Engineer: The target is a bacterial DUF4242 domain-containing protein: MPKYVIERKVPGVGHSTQEEMQKMAQVSNDVLKKLGGEIQWLESFVTDDSIFCIYVAPNEEIVKKHAQMAGFPVDRILKVETVMDPAFSESAIPGQMASKEKTYDKSIRQ

The starting minibinder is: SRRLRRLRREIAYLIFMAIIVGRTGDDEEEYNSLIRKLERALEEVREESPEAERQLRKALRILRGGPPLDEDEIEELQDFFYYFEQ

Predicted complex (target, then binder):
Amino acid sequence: MPKYVIERKVPGVGHSTQEEMQKMAQVSNDVLKKLGGEIQWLESFVTDDSIFCIYVAPNEEIVKKHAQMAGFPVDRILKVETVMDPAFSESAIPGQMASKEKTYDKSIRQ
Amino acid sequence: SRRLRRLRREIAYLIFMAIIVGRTGDDEEEYNSLIRKLERALEEVREESPEAERQLRKALRILRGGPPLDEDEIEELQDFFYYFEQ
């Protein structure tokens, strides 16, 4: 089932209180229940002026419907083609957990 | 127009929070606080931005127990969120 990244521009959202963010999550969850569980919210990253939401859904249209029902802005809907992580540096075994190999000396910054 | 740009950013956030509180509201003081902020914002934009004025009235309608927004009204509101910084 495809994964999507949704960008929502909400000026100043990164300065929301914890209670305000809890209400945002409540609205999202209430709409997800109404959609019958075919769309799954994984997590969201809240920056100063945007929310980047990660969903698993059968298609882009149900993602748009969730936003429409919730009254949430949608600036972009981006289908995830590949999830790349530190394990991708391992040429023979995809998905093996491996940290990136660079070590930073904290006493020297660029 | 730096004042107007800062005001539009605040308005966009207030409208978003009005939608959230309108769906989750169980605290009358929170409703009243948002209504007061939206009314002040409405007074500040009345002669400067008909677009912002329309969106503020939609937010007030939600918080005051008026009819929910229809599909076209939601789309217009989403467009307002999208273009507020451009």
């Amino acid at each position: 089932m495809p994964k999507y990244v949704i960008e929502r521009k909400v000026p100043g959202v990164g300065h929301s209180t914890q209670e305000e963010m809890q209400k945002m999550a409540q609205v999202s969850n209430d709409v997800l229940k109404k959609l019958g569980g075919e769309i799954q919210w994984l997590e969201s990253f809240v920056t100063d002026d945007s929310i980047f939401c990660i969903y698993v859904a059968p298609n882009e249209e149900i993602v748009k419907k969730h936003a429409q029902m919730a009254g949430f802005p949608v600036d972009r809907i981006l289908k995830v083609e590949t999830v790349m992580d530190p394990a991708f540096s391992e040429s023979a075994i995809p998905g093996q957990m491996a940290s990136k190999e660079k070590t930073y000396d904290k006493s020297i910054r660029q | 127009s730096r004042r107007l740009r800062r005001l539009r950013r605040e308005i966009a956030y207030l409208i978003f929070m009005a939608i959230i509180v309108g769906r989750t509201g169980d605290d009358e003081e929170e409703y009243n606080s948002l209504i007061r902020k939206l009314e002040r914002a409405l007074e500040e934009v009345r002669e400067e931005s008909p677009e912002a004025e329309r969106q503020l009235r939609k937010a007030l309608r939600i918080l005051r127990g008026g009819p929910p927004l229809d599909e076209d009204e939601i789309e217009e509101l989403q467009d307002f969120f999208y273009y507020f910084e451009q």

How does it sit?

Analyst: All structures and binding effects here are predicted, not measured. The binder's first helix lays Tyr13, Phe16 and Ile20 across a target surface that includes Val10, Val13, Met24, Val27 and Phe72. Binder Arg9 pairs with target Asp49, and binder Arg23 hydrogen-bonds to the backbone of target Met69. From the second helix, Glu30 lies by target Glu19 and Lys23. The fourth helix brings Gln78, Phe81 and Tyr82 against the target's stretch from Phe72 to Asp75.

Engineer: Is the E30M mutant an improvement over the starting design?

Analyst: Yes, a large predicted improvement. Binder Glu30 has a salt bridge to target Lys23 but also sits near the negative charge of target Glu19. Methionine packs against that glutamate instead, while binder Asp26 takes over the salt bridge. The likely benefit is less repulsion at position 30 with the lysine still paired. This mutant becomes the baseline.

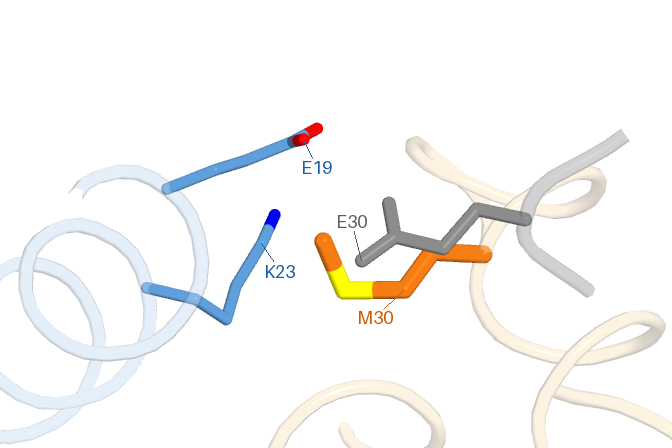
E30M beside target Glu19 and Lys23, with the old side chain gray, the new one orange and target residues blue. Only one of the repeated predictions is pictured each time, with dashes for its possible hydrogen bonds; a bond that most other predictions lack is treated as absent in the text.

Engineer: How does F16I+R23V look for binding?

Analyst: Poor; predicted binding deteriorates sharply. In the first helix, Ile16 keeps target Val10 and Pro73 but misses Met24, which phenylalanine reaches. Binder Val23 gives up the backbone hydrogen bond to target Met69 and rests against target Val27 and Ala70. Either edit could be responsible, and neither is kept.

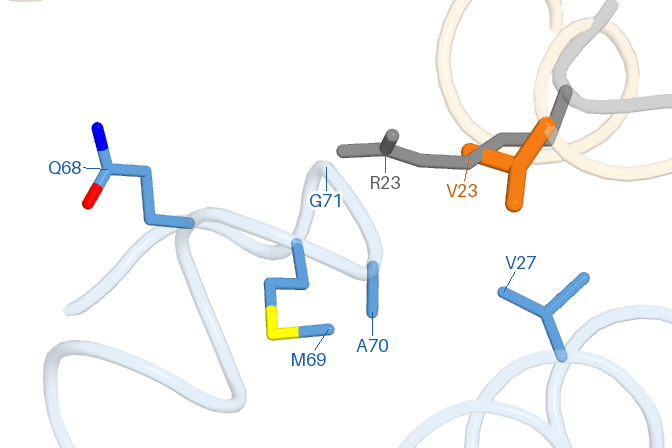
R23V with target Val27 and Gln68 through Gly71.

Engineer: Does R9K+Y13K reduce the binder's affinity?

Analyst: Yes, it is predicted to reduce it greatly. Binder Lys9 preserves the salt bridge to target Asp49. Binder Lys13 forms one with target Glu20, but lacks the tyrosine's hydrogen bond to target Ser16 and its packing against target Val10 and Gly12. A charge pair may be a poor substitute for that broad ring, though the two edits aren't separated.

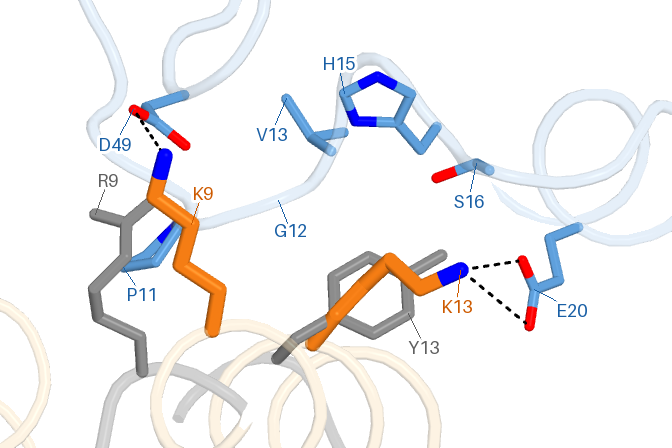
R9K and Y13K near target Pro11, Val13, Ser16, Glu20 and Asp49.

Engineer: Could F16V+M30N weaken the interaction?

Analyst: Yes, it is expected to weaken it severely. In the baseline, binder Phe16 covers target Val10, Met24 and Pro73, and binder Met30 leans on target Glu19. The mutant can't be placed reliably on the target, so its contacts are unknown. Both replacements offer less nonpolar surface, which is one plausible cause.

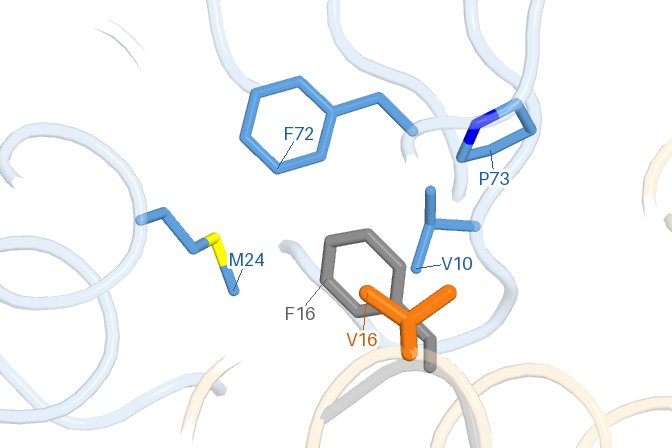
F16V with target Val10, Met24, Phe72 and Pro73.

Engineer: If the binder carried Y13Q+I20V, would binding get stronger?

Analyst: No, predicted binding would be much weaker. Glutamine removes the binder ring that lies across target Val10, Gly12, Val13 and Glu20. Valine shortens the side chain that meets target Lys23, Val27 and Phe72. Again no dependable arrangement of the complex emerges, so lost packing along the first helix is only an inference.

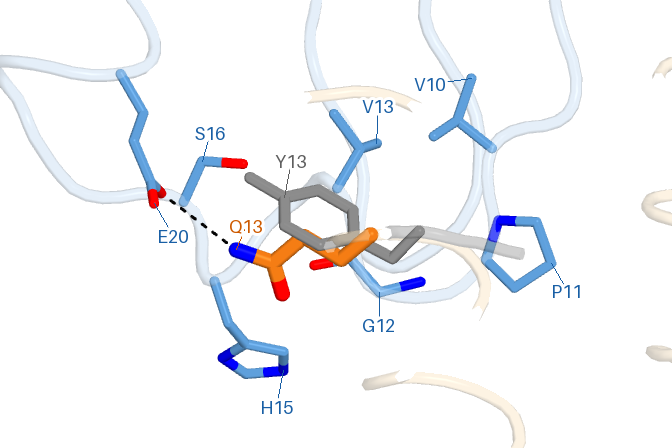
Y13Q with target Val10 through Val13, His15, Ser16 and Glu20.

Engineer: How does M30R+Y82F change affinity?

Analyst: It lowers predicted affinity by a wide margin. Binder Arg30 trades packing against target Glu19 for a salt bridge to it. In the fourth helix, Phe82 lacks the tyrosine hydroxyl, loses the hydrogen bond to the backbone of target Val74, and leaves target Pro73 to graze Asp75. The new charge pair, whatever its own effect, doesn't rescue the combination.

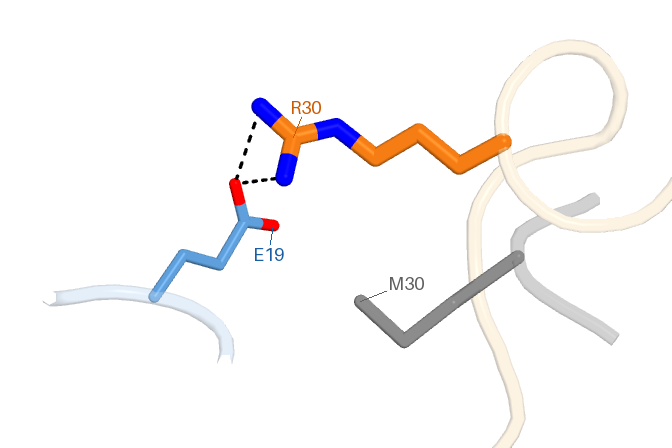
M30R next to target Glu19.

Engineer: Is D27E+F81L an improvement over the baseline?

Analyst: No, it's a predicted step backward. Glu27, in a binder loop, reaches target Lys23 but remains near the like charge of target Glu19, and binder Asp26 loses its salt bridge. Binder Leu81 touches only target Pro73, whereas phenylalanine spans both Pro11 and Pro73. Aromatic rings stack well on proline, so that loss may contribute.

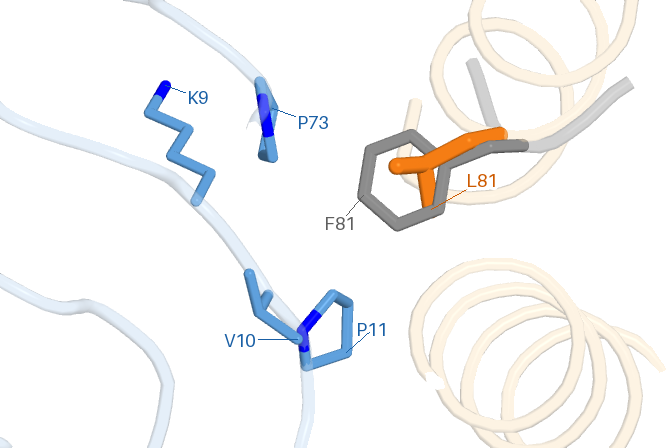
F81L with target Lys9, Val10, Pro11 and Pro73.

Engineer: How does R23D look for binding?

Analyst: Poor, with a large computed decline. Binder Arg23 lies against target Met69 and Ala70 and hydrogen-bonds to the Met69 backbone. Aspartate hardly reaches either and can't donate that bond. It probably costs binding because it gives up those contacts without supplying good packing in exchange.

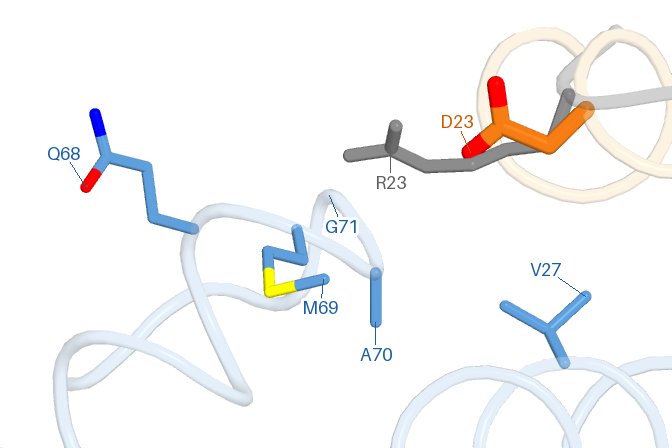
R23D facing target Val27, Met69 and Ala70.

Engineer: Does R23M+E85V reduce affinity?

Analyst: Yes, modelled affinity falls steeply. Binder Met23 packs against target Val27 and Ala70 but makes no backbone hydrogen bond. In the fourth helix, Val85 keeps contact with target Pro11 and removes a negative charge near target Asp75. Elsewhere, binder Asp26 loses its salt bridge and binder Phe81 leaves target Pro11. The local contacts alone don't explain so large a drop.

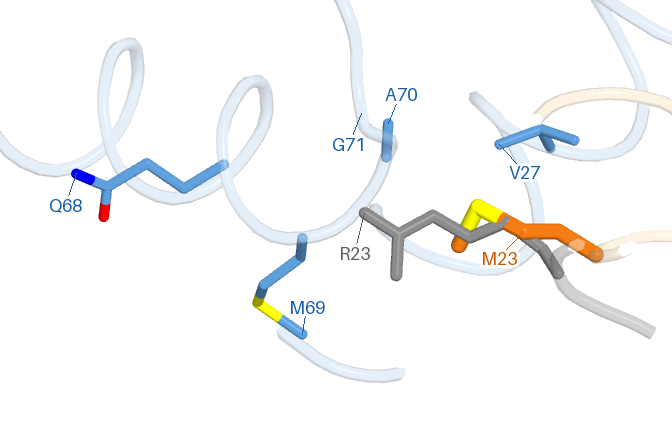
R23M with target Val27 and Gln68 through Gly71.

Engineer: Could F81I+E85I weaken the interaction?

Analyst: Yes, weaker binding is predicted. Binder Ile85 still meets target Pro11, but Ile81 makes no lasting contact where phenylalanine bridges two target prolines. Neighboring Tyr82 also slips off target Pro73. Both mutants that remove the ring at 81 fare worse, which suggests it matters, although each carries a second edit.

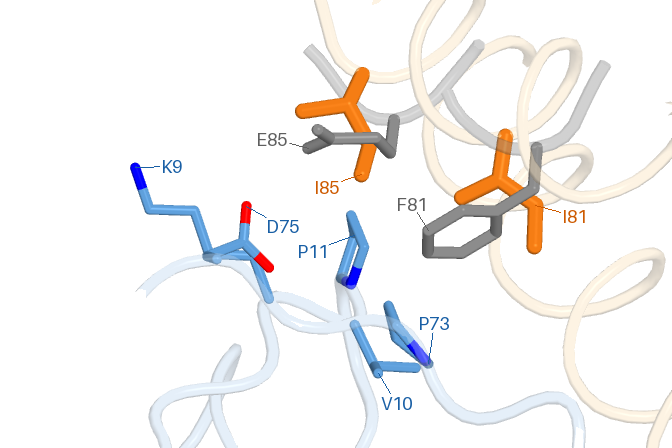
F81I and E85I near target Pro11, Pro73 and Asp75.

Engineer: With Q78N+Y82F, would binding get stronger?

Analyst: No, it is predicted to weaken greatly. Binder Gln78 packs against target Gly71 and hydrogen-bonds to its backbone, while the shorter asparagine only brushes target Phe72 through Val74. Binder Phe82 again loses the bond to target Val74. The fourth helix thus gives up two backbone attachments, probably because these need both reach and a suitable polar group.

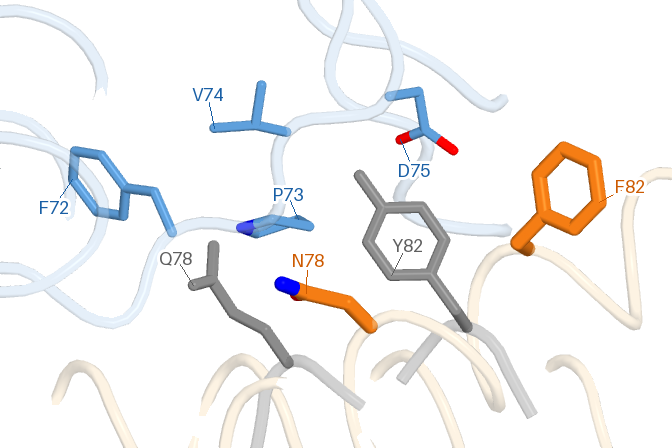
Q78N and Y82F by target Phe72 through Asp75, with the old binder laid onto the new pose.

Engineer: How does R23A change affinity?

Analyst: It is expected to lower it substantially. Alanine loses the arginine's contacts with target Met69 and Ala70 and only skims target Val27. Farther away, binder Phe81 and Tyr82 both leave target Pro73. Since alanine adds no charge, lost contact seems enough to hurt here.

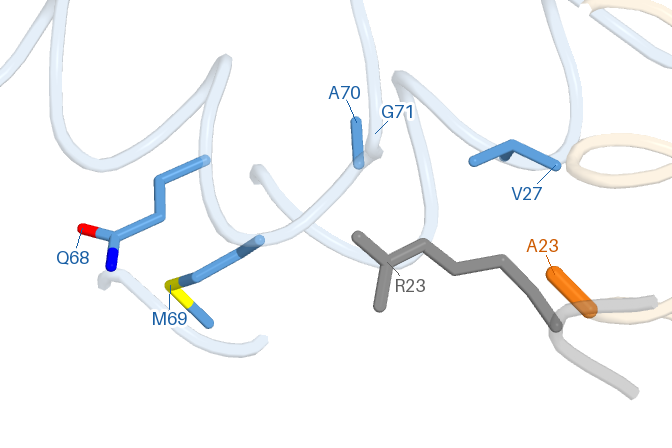
R23A beside target Val27, Met69 and Ala70.

Engineer: Is I20V+R23V an improvement over the baseline?

Analyst: No, the prediction is a long step backward. Binder Val20 keeps target Lys23 and gains Met24, but lets go of Val27 and Phe72. Binder Val23 touches only target Val27, leaving Met69 and Ala70. Shortening two neighbors on one helical face may underfill this hydrophobic patch, though their shares of the loss are unknown.

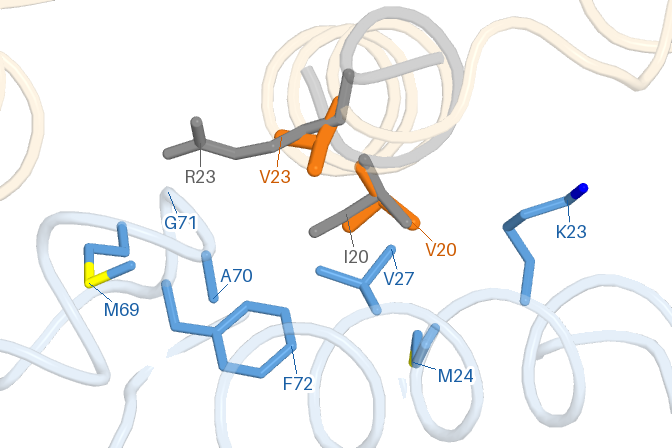
I20V and R23V with target Lys23, Met24, Val27, Ala70 and Phe72.

Engineer: How does R23E look for binding?

Analyst: Poor; computed binding is far worse. Glutamate is longer than aspartate, yet it too makes only glancing contact with target Met69 and Ala70. Binder Ile20 also loses target Lys23. A carboxylate seems ill suited to a site offering backbone carbonyls and nonpolar side chains.

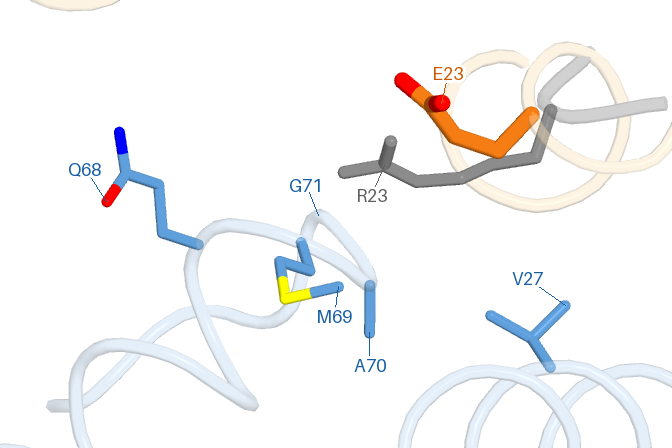
R23E near target Val27 and Gln68 through Gly71.

Engineer: Does T24A+E85A reduce affinity?

Analyst: No, it raises predicted affinity. Thr24, in the binder's first helix, has no stable contact, and alanine there just brushes target Lys23 and Val27. Binder Ala85 stays on target Pro11 while removing the charge near target Asp75, and binder Phe81 gains target Val10. Reduced repulsion is a plausible reason, but neither edit appears alone. Both join E30M in the baseline.

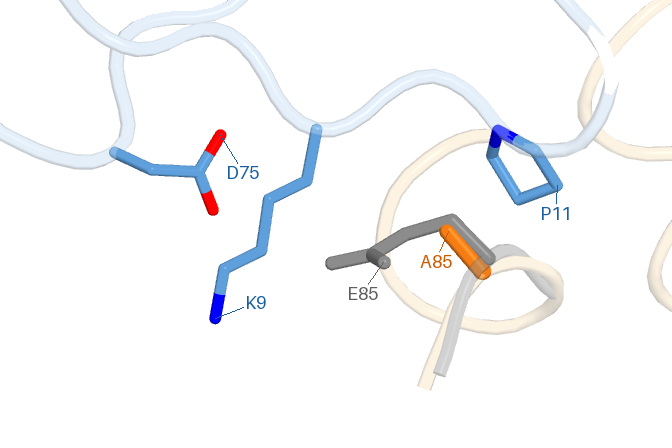
E85A with target Lys9, Pro11 and Asp75.

Engineer: Could A24L+M30Y weaken the interaction?

Analyst: Yes, a large loss is predicted. Binder Leu24 now packs against target Lys23, Gln26 and Val27. Binder Tyr30 leaves target Glu19, hydrogen-bonds to Glu20 and touches Lys23. Meanwhile, binder Tyr13, Met17 and Ile19 lose packing against target Glu20, Met24 and Gly71, respectively. The added bulk may disturb how the first helix sits, and the baseline stands.

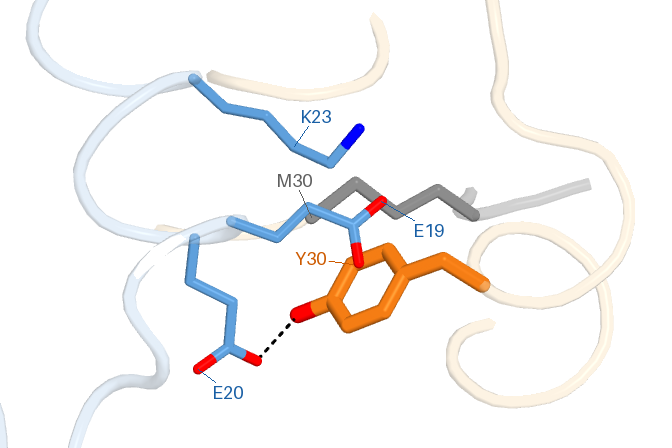
M30Y beside target Glu19, Glu20 and Lys23.

Engineer: If the binder carried R23V+P67M, would binding get stronger?

Analyst: Yes, it is predicted to strengthen, and both edits are kept. Binder Val23 gives up the hydrogen bond to target Met69, packs against target Val27 and Ala70, and removes a positive charge near target Lys34. Position 67, in a binder loop, has no persistent target contact as proline or methionine. R23V also appears in two much poorer mutants, with other partners and an earlier baseline, so its effect may depend on context. The contacts don't settle which edit helps.

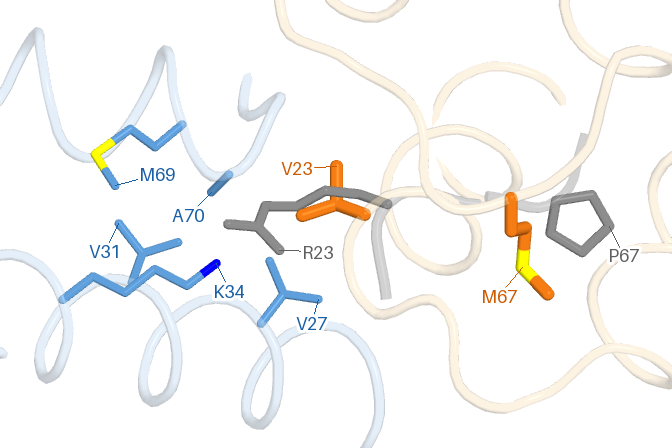
R23V and P67M, with target Val27, Val31, Lys34, Met69 and Ala70.

Engineer: Which design is best overall?

Analyst: The one carrying R23V+T24A+E30M+P67M+E85A. It is predicted to bind far better than the start, with a confidently modelled interface. Its sequence is: SRRLRRLRREIAYLIFMAIIVGVAGDDEEMYNSLIRKLERALEEVREESPEAERQLRKALRILRGGMPLDEDEIEELQDFFYYFAQ

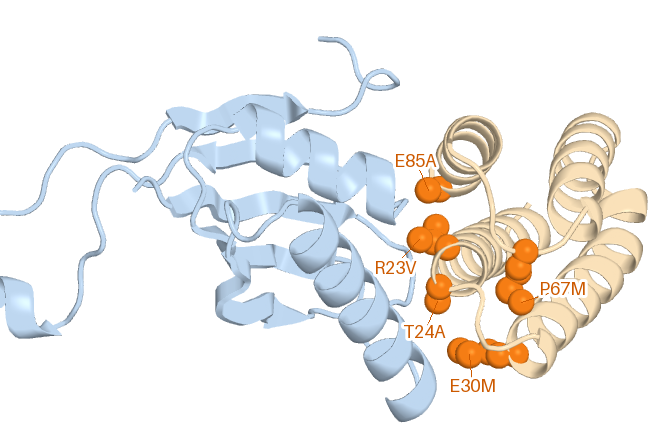
The final complex, with the target pale blue, the binder pale orange and side chains that differ from the start as orange spheres.

Engineer: What does this target want from a binder?

Analyst: The predictions favor a first helix with aromatic Tyr13 and Phe16 and hydrophobic Ile20, together covering target Val10, Met24, Val27, Phe72 and Pro73. In the fourth helix, they favor Phe81 across the target's prolines, with Gln78 and Tyr82 hydrogen-bonding to its backbone. Mutants that trim these side chains fare worse, though that evidence comes from paired edits. Binder Arg9 and Asp26 supply salt bridges to target Asp49 and Lys23.

Around that core, they favor uncharged side chains near the target's acids: most clearly methionine at binder position 30 and, less certainly, alanine at 85. Binder position 23 seems to need real contact, from arginine or, in a suitable context, valine. The predictions argue against an acid or alanine there, and against adding bulk at 24 and 30 together.